How does a binder grip an oily patch that is ringed with charges? This site on glucosamine-6-phosphate isomerase offers phenylalanines, tyrosines and a leucine, with lysine, arginine and aspartate close by. Covering the nonpolar groups sheds water favorably, but any charge buried along with them needs a partner.

The target: MAMNFKIFDSKGIAAKFAADLVRKQMNNNPTSIIAFAMNDEQDFFYRALQEDVAKNPVDASQIHIFDYDNNESSFKQIGVVKEQFHKADKNGNLKDDVKKVKTKENKGKLTMLVSTFNPDGSIGYREIDADDDKGLLTAREVIVLVTGPEKAKAVNRLYETSETQTNFEAANLKAHRMVTVILDHDAAQGLPADIREYYRSLFS

The starting nanobody: EVQLVESGGGLVQPGRSLTLSCAASGFTVSDYEMGWYRQAPGKQRELVAAIIDSFTDYADSVKGRFTISRDNAKNSIYLQMNSLRPEDTALYYCAAKKNPTPPTYWGQGTQVTVSS

Predicted structure:
Amino acid sequence: MAMNFKIFDSKGIAAKFAADLVRKQMNNNPTSIIAFAMNDEQDFFYRALQEDVAKNPVDASQIHIFDYDNNESSFKQIGVVKEQFHKADKNGNLKDDVKKVKTKENKGKLTMLVSTFNPDGSIGYREIDADDDKGLLTAREVIVLVTGPEKAKAVNRLYETSETQTNFEAANLKAHRMVTVILDHDAAQGLPADIREYYRSLFS
Amino acid sequence: EVQLVESGGGLVQPGRSLTLSCAASGFTVSDYEMGWYRQAPGKQRELVAAIIDSFTDYADSVKGRFTISRDNAKNSIYLQMNSLRPEDTALYYCAAKKNPTPPTYWGQGTQVTVSS
């Protein structure tokens, strides 16, 4: 069990922190296969990622990106070559698509999912109550950026819900071995006050 | 026992530079969120700069002028303050927090006074 919350005072700072985790992943494992499904979190997140990589360049030549957000220009700006950029199909199976880019170094395995969950509990672009996870949670590590007051009720439900519940897709994150949930102040209002204090960063 | 000891404060003229140091004992600075706060007379304490792993960020009022850094070998953090202004006059505190644990540890502070 390793769900870790991190609470920041604003959407901008939360997005910067999430982007820095992704930059570090690309730097520390240059053959990473990373999927992105940021939905309503994408504007602050991709701007932050571009800025962070501009200051701290990474060798993206062996990175593979599976993008549900239609944000190819953002990845070109950080040095992802066209052949390593893949438009992801929400109706497809990500695990199968990731295997198609297999090399000896990356072994055809999804390294990281970078996403959000929605007020209804769905992850990224998945529909609520879906039986098929489409391979998103096969990632070794999951980063979810969850900001804004409209997310607070879902954050509370995630906190209160057992990992065995199937009617709230985001609860499946509790069963995953390596998840970081990054919240701004507003989304974190769904947590009890003592829990918010427990997980707040110095930027909160 | 956790201790944070700030040093490097003083009286300086506007436009000059100063480096603050914070030596930590009882814990390893790289395992903690580390930050600099300041408090001017009659005002609330405010975050100036923080470092979390390799991630740094700053209050808007000091961006481009102040730089936080960490030296793991000396178990210390620093605040390089350039282009100082009278508005930067404050008692500067070092802070440490191990997320997700609740206590924030504080130093005693070092006074910075920017005056003609």

Nothing here is measured in a lab; structures and outcomes alike are computed. Residues are numbered sequentially along each chain, not by an antibody scheme.

At the start, the binder's CDR2 lies against the target helix bearing K16, F17, D20 and K24, while CDR3 meets the target's Y198 and Y199. Framework and CDR residues together surround L202 and F203, in a loop at the target's C-terminal end. Every mutation is in the binder, and each variant is compared with its parent, the best design so far.

## Variant 1: E33→D and N99→H

In CDR1, E33 rests against the target's S201 and L202 and hydrogen bonds to the L202 backbone. In CDR3, N99 only grazes the target's N4, F5, K6, Y199 and R200. Would you expect E33→D with N99→H to loosen the binder's hold?

No, the predicted hold tightens, and this becomes the parent. D33 gives up the hydrogen bond and S201 but keeps L202 and forms a salt bridge with the target's K6. H99 packs against K6 and Y199, hydrogen bonding to K6 and to the backbones of F5 and Y199. The binder's K97 also gains hydrogen bonds to the target backbone at Y198 and R200. This richer polar network probably explains the gain, though neither mutation can be credited alone.

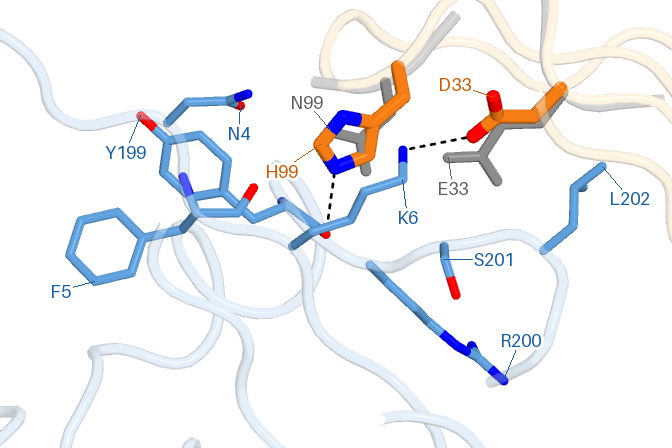
E33→D and N99→H, with old side chains in gray, new ones in orange and target residues, including F5, K6, Y199 and L202, in blue. Dashes in these pictures mark polar contacts in a single prediction; the text goes by what most predictions agree on, which may be fewer bonds.

## Variant 2: H99→V

H99 now links the target's F5, K6 and Y199. Can you tell whether H99→V affects binding?

It seems to: predicted binding weakens sharply, and the binder can no longer be placed reliably. Valine's short, branched side chain cannot hydrogen bond, so it is probably a poor substitute for a flat, polar ring.

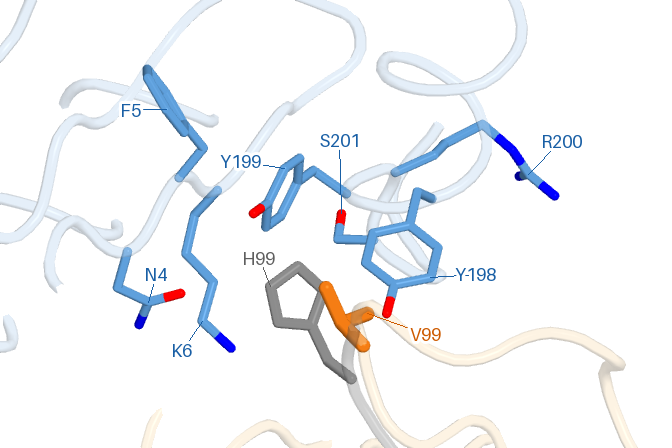
H99→V beside the target's F5, K6 and Y199.

## Variant 3: P100→G

P100, in CDR3, sits against the target's Y198 and Y199. What is your call on P100→G: keep, cut or indifferent?

Cut; modelled binding is far worse, with no dependable pose. Proline offers aromatic rings a nonpolar face and restrains its own loop. Glycine does neither, and either loss could matter.

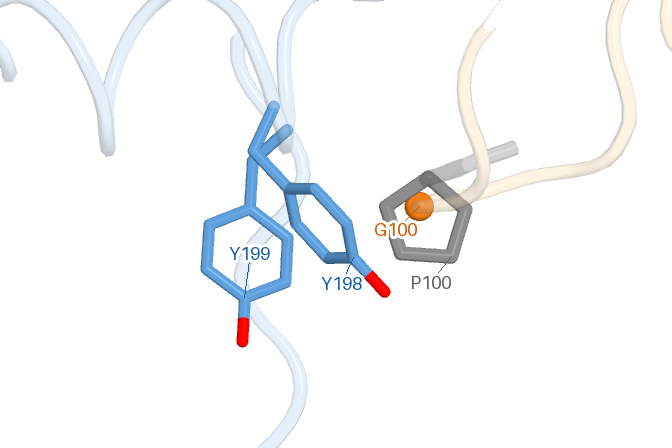
P100→G with the target's Y198 and Y199.

## Variant 4: D33→K

D33 pairs with the target's K6 and touches L202. Is the D33→K variant a stronger binder than the parent?

No, it is predicted to be much weaker, and its position on the target is uncertain. Reversing the charge likely turns attraction to K6 into repulsion.

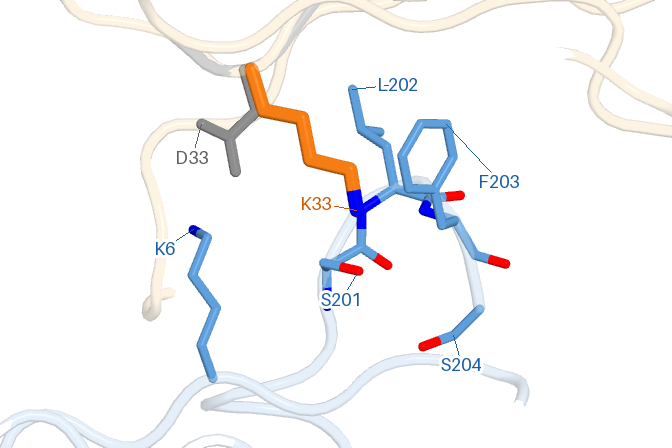
D33→K laid onto the parent's pose, near the target's K6 and L202.

## Variant 5: D57→E

In CDR2, D57 makes a salt bridge with the target's K16 and leans on F203. Would D57→E disrupt binding?

No, it enhances predicted binding and is carried forward. E57 keeps both contacts and also reaches the target's I13. The extra methylene may let the acid meet K16 more comfortably while adding a little packing surface.

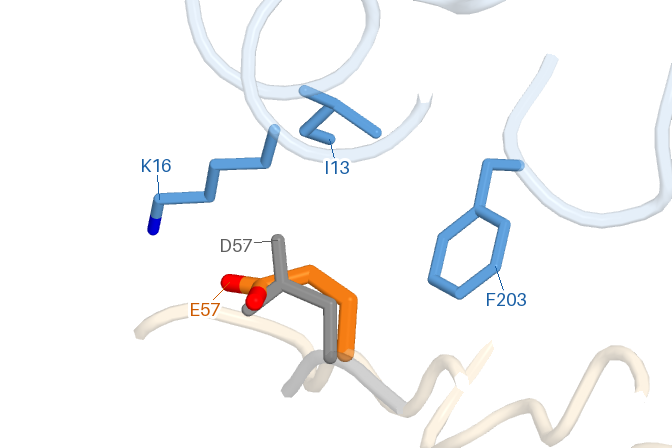
D57→E among the target's I13, K16 and F203.

## Variant 6: D33→G

In the new parent, D33 still engages the target's K6 and L202. Would you expect D33→G to loosen the hold?

Yes, the computed hold loosens greatly, leaving no clear pose. Glycine introduces no opposing charge, so simply losing the acidic side chain appears costly, although added flexibility could contribute.

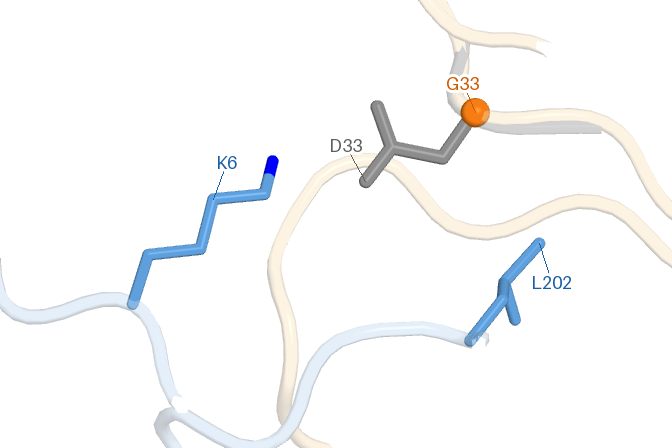
D33→G overlaid on the parent's pose, with the target's K6 and L202.

## Variant 7: T101→K

T101 lies between two CDR3 prolines and only brushes the target's Y198. Does T101→K affect binding?

It seems to: predicted binding improves, and this variant becomes the parent. K101 makes just as little contact with Y198, and the binder's E57 loses its packing against the target's I13. The contacts do not explain the gain.

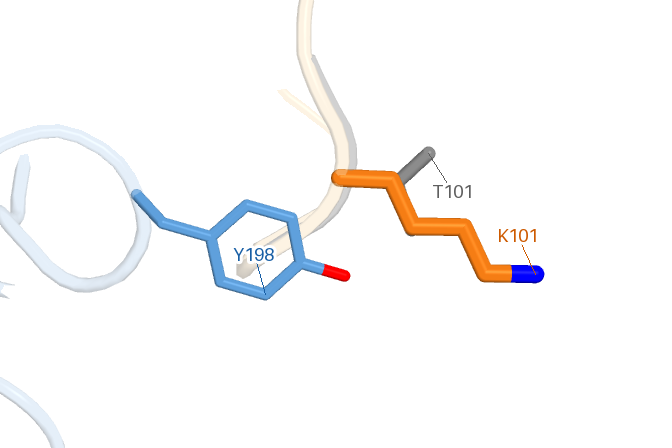
T101→K near the target's Y198.

## Variant 8: S54→Y and E57→Q

In CDR2, S54 hydrogen bonds to the target's D20 and R23, while E57 pairs with K16 and touches F203. Keep, cut or indifferent for S54→Y with E57→Q?

Cut; predicted binding falls steeply, and no trustworthy pose emerges. Tyrosine may be too bulky for serine's place, and neutral glutamine cannot form a salt bridge. Either change or both could be responsible.

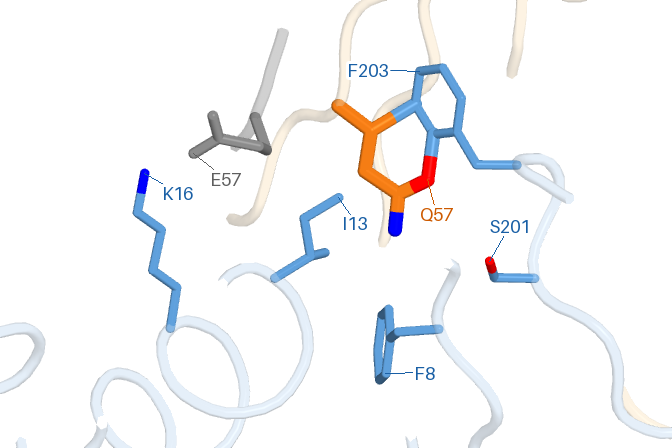
E57→Q with the target's I13, K16 and F203.

## Variant 9: F55→L

The ring of F55, in CDR2, nestles among the target's I13, K16, F17, D20 and F203. Does the F55→L variant bind more strongly than the parent?

No, far more weakly in the prediction. L55 finds no lasting contact and the binder shifts. Its framework Y37 loses a hydrogen bond to the target's L202 backbone, and its K63 no longer sits near the like-charged K16. Leucine is hydrophobic, but apparently lacks the size and flat shape to span from the helix to F203.

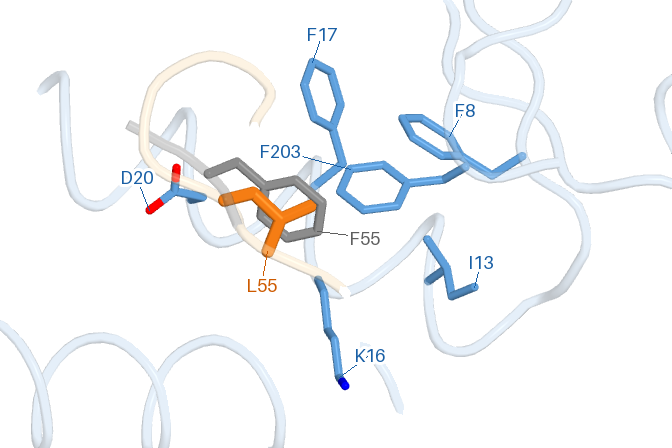
F55→L among the target's I13, K16, F17, D20 and F203.

## Variant 10: P100→G

The parent has gained E57 and K101 since this mutation was first tried, and P100 still lies against the target's Y198 and Y199. Would P100→G disrupt binding here?

Yes, modelled binding is again badly disrupted, with the pose unresolved. The neighboring lysine evidently does not make up for the missing ring.

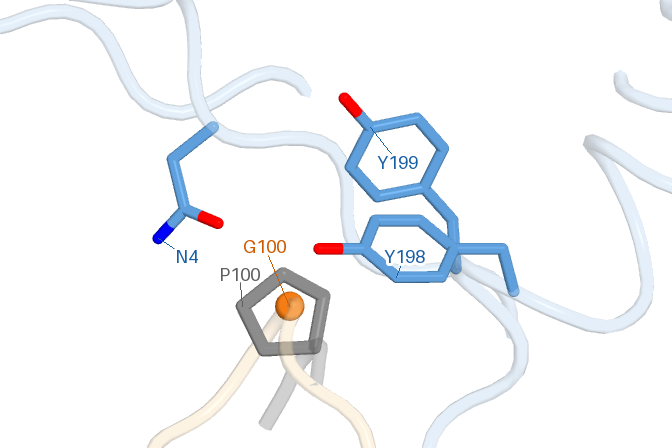
P100→G near the target's N4, Y198 and Y199.

## Variant 11: D53→W and H99→Q

D53, in CDR2, lies against the target's K24 and forms a salt bridge with it. In this parent, H99 hydrogen bonds to the target's F5 backbone and contacts K6 and Y199. Would you expect D53→W with H99→Q to loosen the hold?

Yes, the predicted hold is far looser, and no placement is convincing. Tryptophan removes a charge pair and adds bulk, while glutamine remains polar but lacks histidine's ring. Both are plausible costs, and this variant cannot separate them.

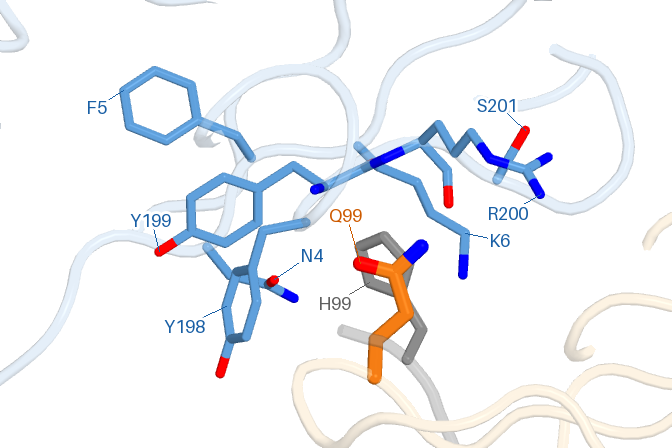
H99→Q laid onto the parent's pose, beside the target's F5, K6 and Y199.

## Variant 12: M34→F

M34, in CDR1, makes only glancing contact with the target's L202. Can you tell whether M34→F affects binding?

It seems to: computed binding weakens greatly. F34 still hardly meets L202, but the binder's S54 loses its hydrogen bond to the target's R23. This position usually points into a nanobody's core, so a rigid ring might displace nearby loops, though the contacts alone do not account for so large a loss.

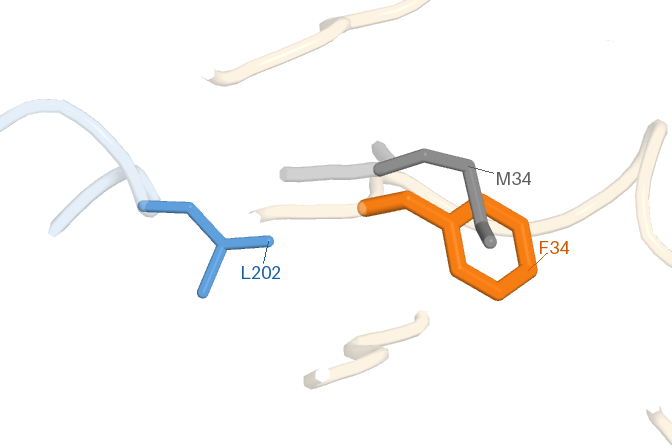
M34→F near the target's L202.

## Variant 13: E57→Q and P100→G

E57 meets the target's K16 and F203, and P100 meets Y198 and Y199. What is your call on E57→Q with P100→G: keep, cut or indifferent?

Cut; expected binding is much worse, without a reliable pose. P100→G is very damaging by itself, so this says little about glutamine at position 57.

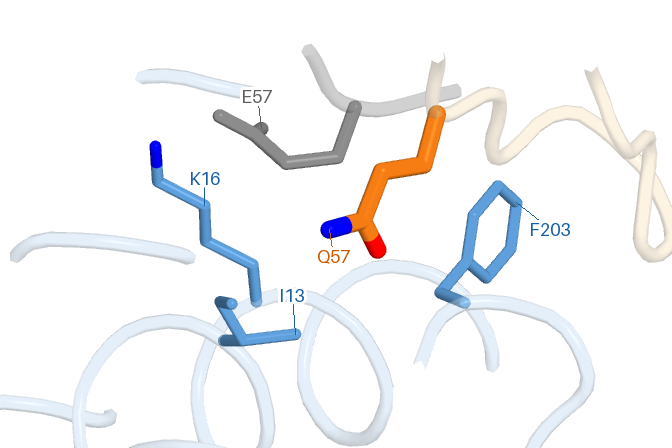
E57→Q beside the target's I13, K16 and F203.

## Variant 14: F55→Y

F55 contacts the target's I13, K16, F17, D20 and F203, and tyrosine differs from it by one hydroxyl. Is the F55→Y variant a stronger binder than the parent?

No, it is predicted to be far weaker. Y55 loses I13 but keeps the other neighbors, and its backbone hydrogen bonds to D20. The binder's Y37 also gains packing against the target's L202. These modest changes do not explain the drop; perhaps the hydroxyl is hard to accommodate in a snug, largely nonpolar space.

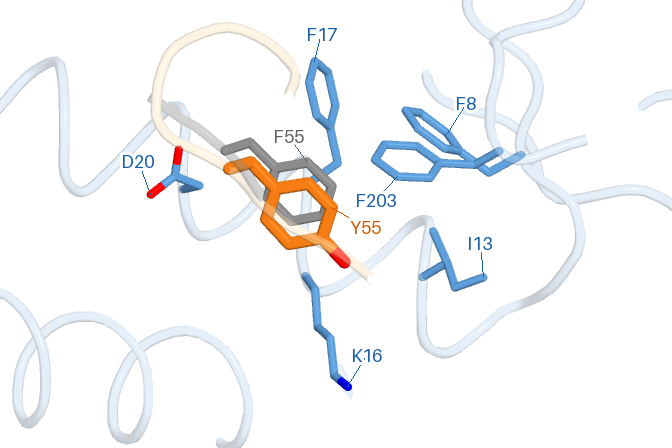
F55→Y with the target's I13, K16, F17, D20 and F203.

## Variant 15: S54→D

S54 hydrogen bonds to both an acid and a base on the target, D20 and R23. Would S54→D disrupt binding?

Yes, predicted binding is weaker, though less drastically than in the preceding variant. D54 holds no consistent contact, while the binder's Y37 gains packing against the target's L202. Serine can both donate and accept hydrogen bonds; aspartate only accepts them and is probably repelled by D20.

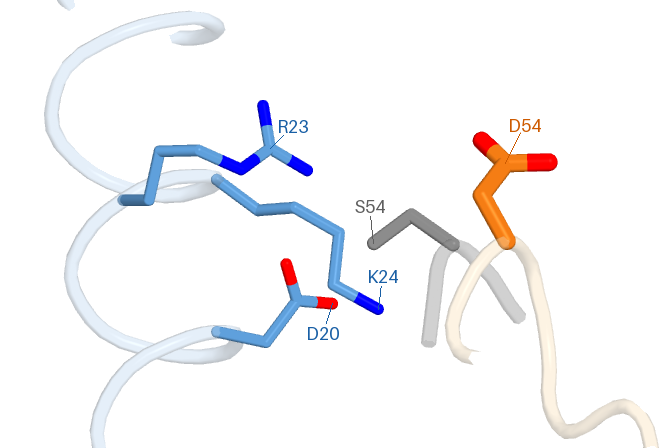
S54→D beside the target's D20, R23 and K24.

## Variant 16: F55→R

F55's neighbors on the target include the charged D20 and K16 as well as I13, F17 and F203. Would you expect F55→R to loosen the hold?

Yes, the modelled hold loosens severely, and the pose becomes uncertain. Arginine could in principle pair with D20, but a positive charge beside K16 and three nonpolar side chains likely costs more.

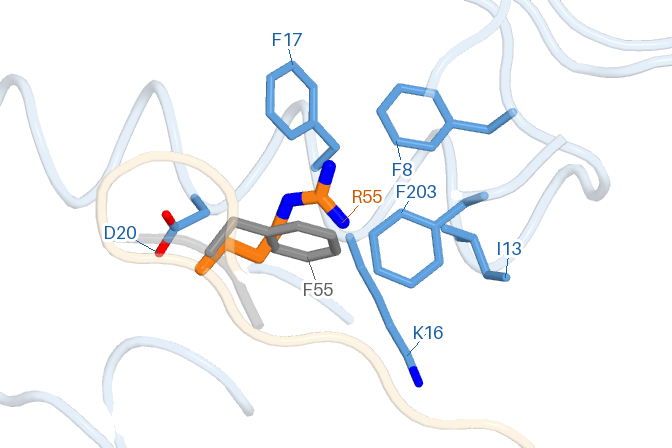
F55→R overlaid on the parent's pose, among the target's I13, K16, F17, D20 and F203.

## Variant 17: D53→T

D53 rests on the target's K24 and balances its charge. Does D53→T affect binding?

It seems to: predicted binding is far weaker. The binder adopts a different pose, in which T53 touches and hydrogen bonds to the target's E51. This suggests that the salt bridge to K24 helps hold the parent in position.

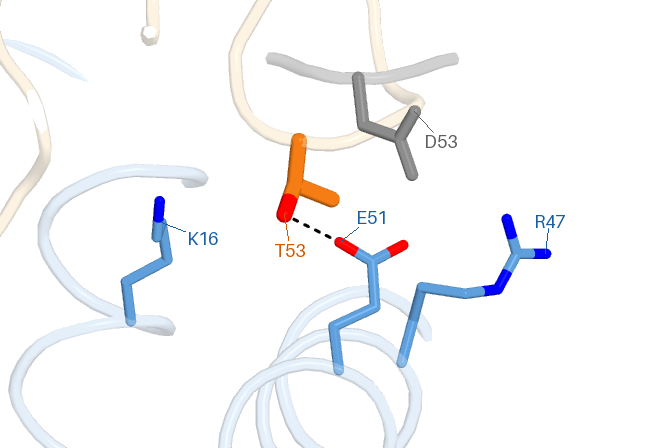
D53→T with the parent laid onto the variant's pose, near the target's K16, R47 and E51.

## Variant 18: P100→L

P100 presents its nonpolar ring to the target's Y198 and Y199. Keep, cut or indifferent for P100→L?

Cut; computed binding worsens greatly. The binder sits differently, with L100 against the target's K16, F17 and D20. Since both glycine and leucine fare poorly, proline's compact shape or backbone restraint probably matters more than hydrophobicity alone.

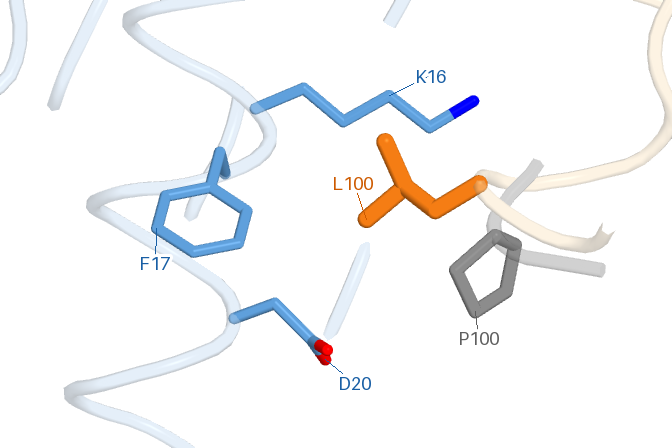
P100→L with the parent laid onto the variant's pose, beside the target's K16, F17 and D20.

## What this target wants

The best design is variant 7, carrying E33→D, D57→E, N99→H and T101→K. It is predicted to bind far better than the start, with moderate confidence in the modelled interface.

Its sequence: EVQLVESGGGLVQPGRSLTLSCAASGFTVSDYDMGWYRQAPGKQRELVAAIIDSFTEYADSVKGRFTISRDNAKNSIYLQMNSLRPEDTALYYCAAKKHPKPPTYWGQGTQVTVSS

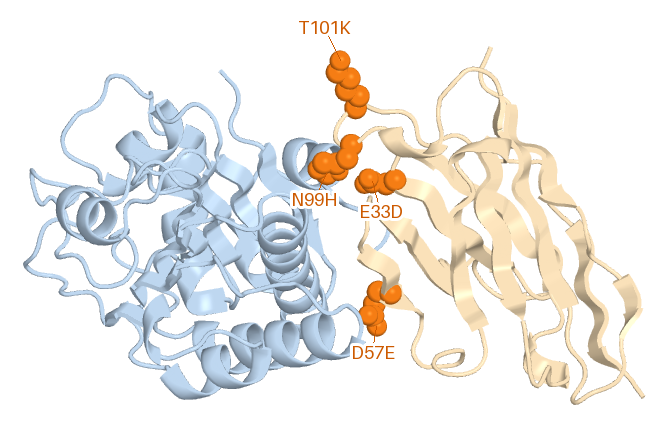
The whole final complex, with the target in pale blue, the binder in pale orange and side chains that differ from the start as orange spheres.

The predictions favor a closely fitted nonpolar center. The binder's F55 spans the target's helix and F203, and leucine, tyrosine and arginine are all poor replacements. P100 suits the target's Y198 and Y199 far better than glycine or leucine does. The binder's Y37, L47, A50 and I52 surround the target's L202 and F203, and its K97 and P102 meet Y198, although no variant tests these positions.

Around that center, the predictions favor acids facing the target's lysines: D33 for K6, D53 for K24 and E57 for K16, where the longer acid does better. They also favor a small hydroxyl at binder position 54, between D20 and R23, and histidine at 99, against F5, K6 and Y199. Lysine at 101 helps for reasons the contacts leave open.

The changes to avoid, by these predictions, are removing or reversing those acids, placing a negative charge beside the target's D20, and replacing the binder's M34 with a bulky ring. Even a single added hydroxyl deserves caution where the fit is as close as it appears at F55.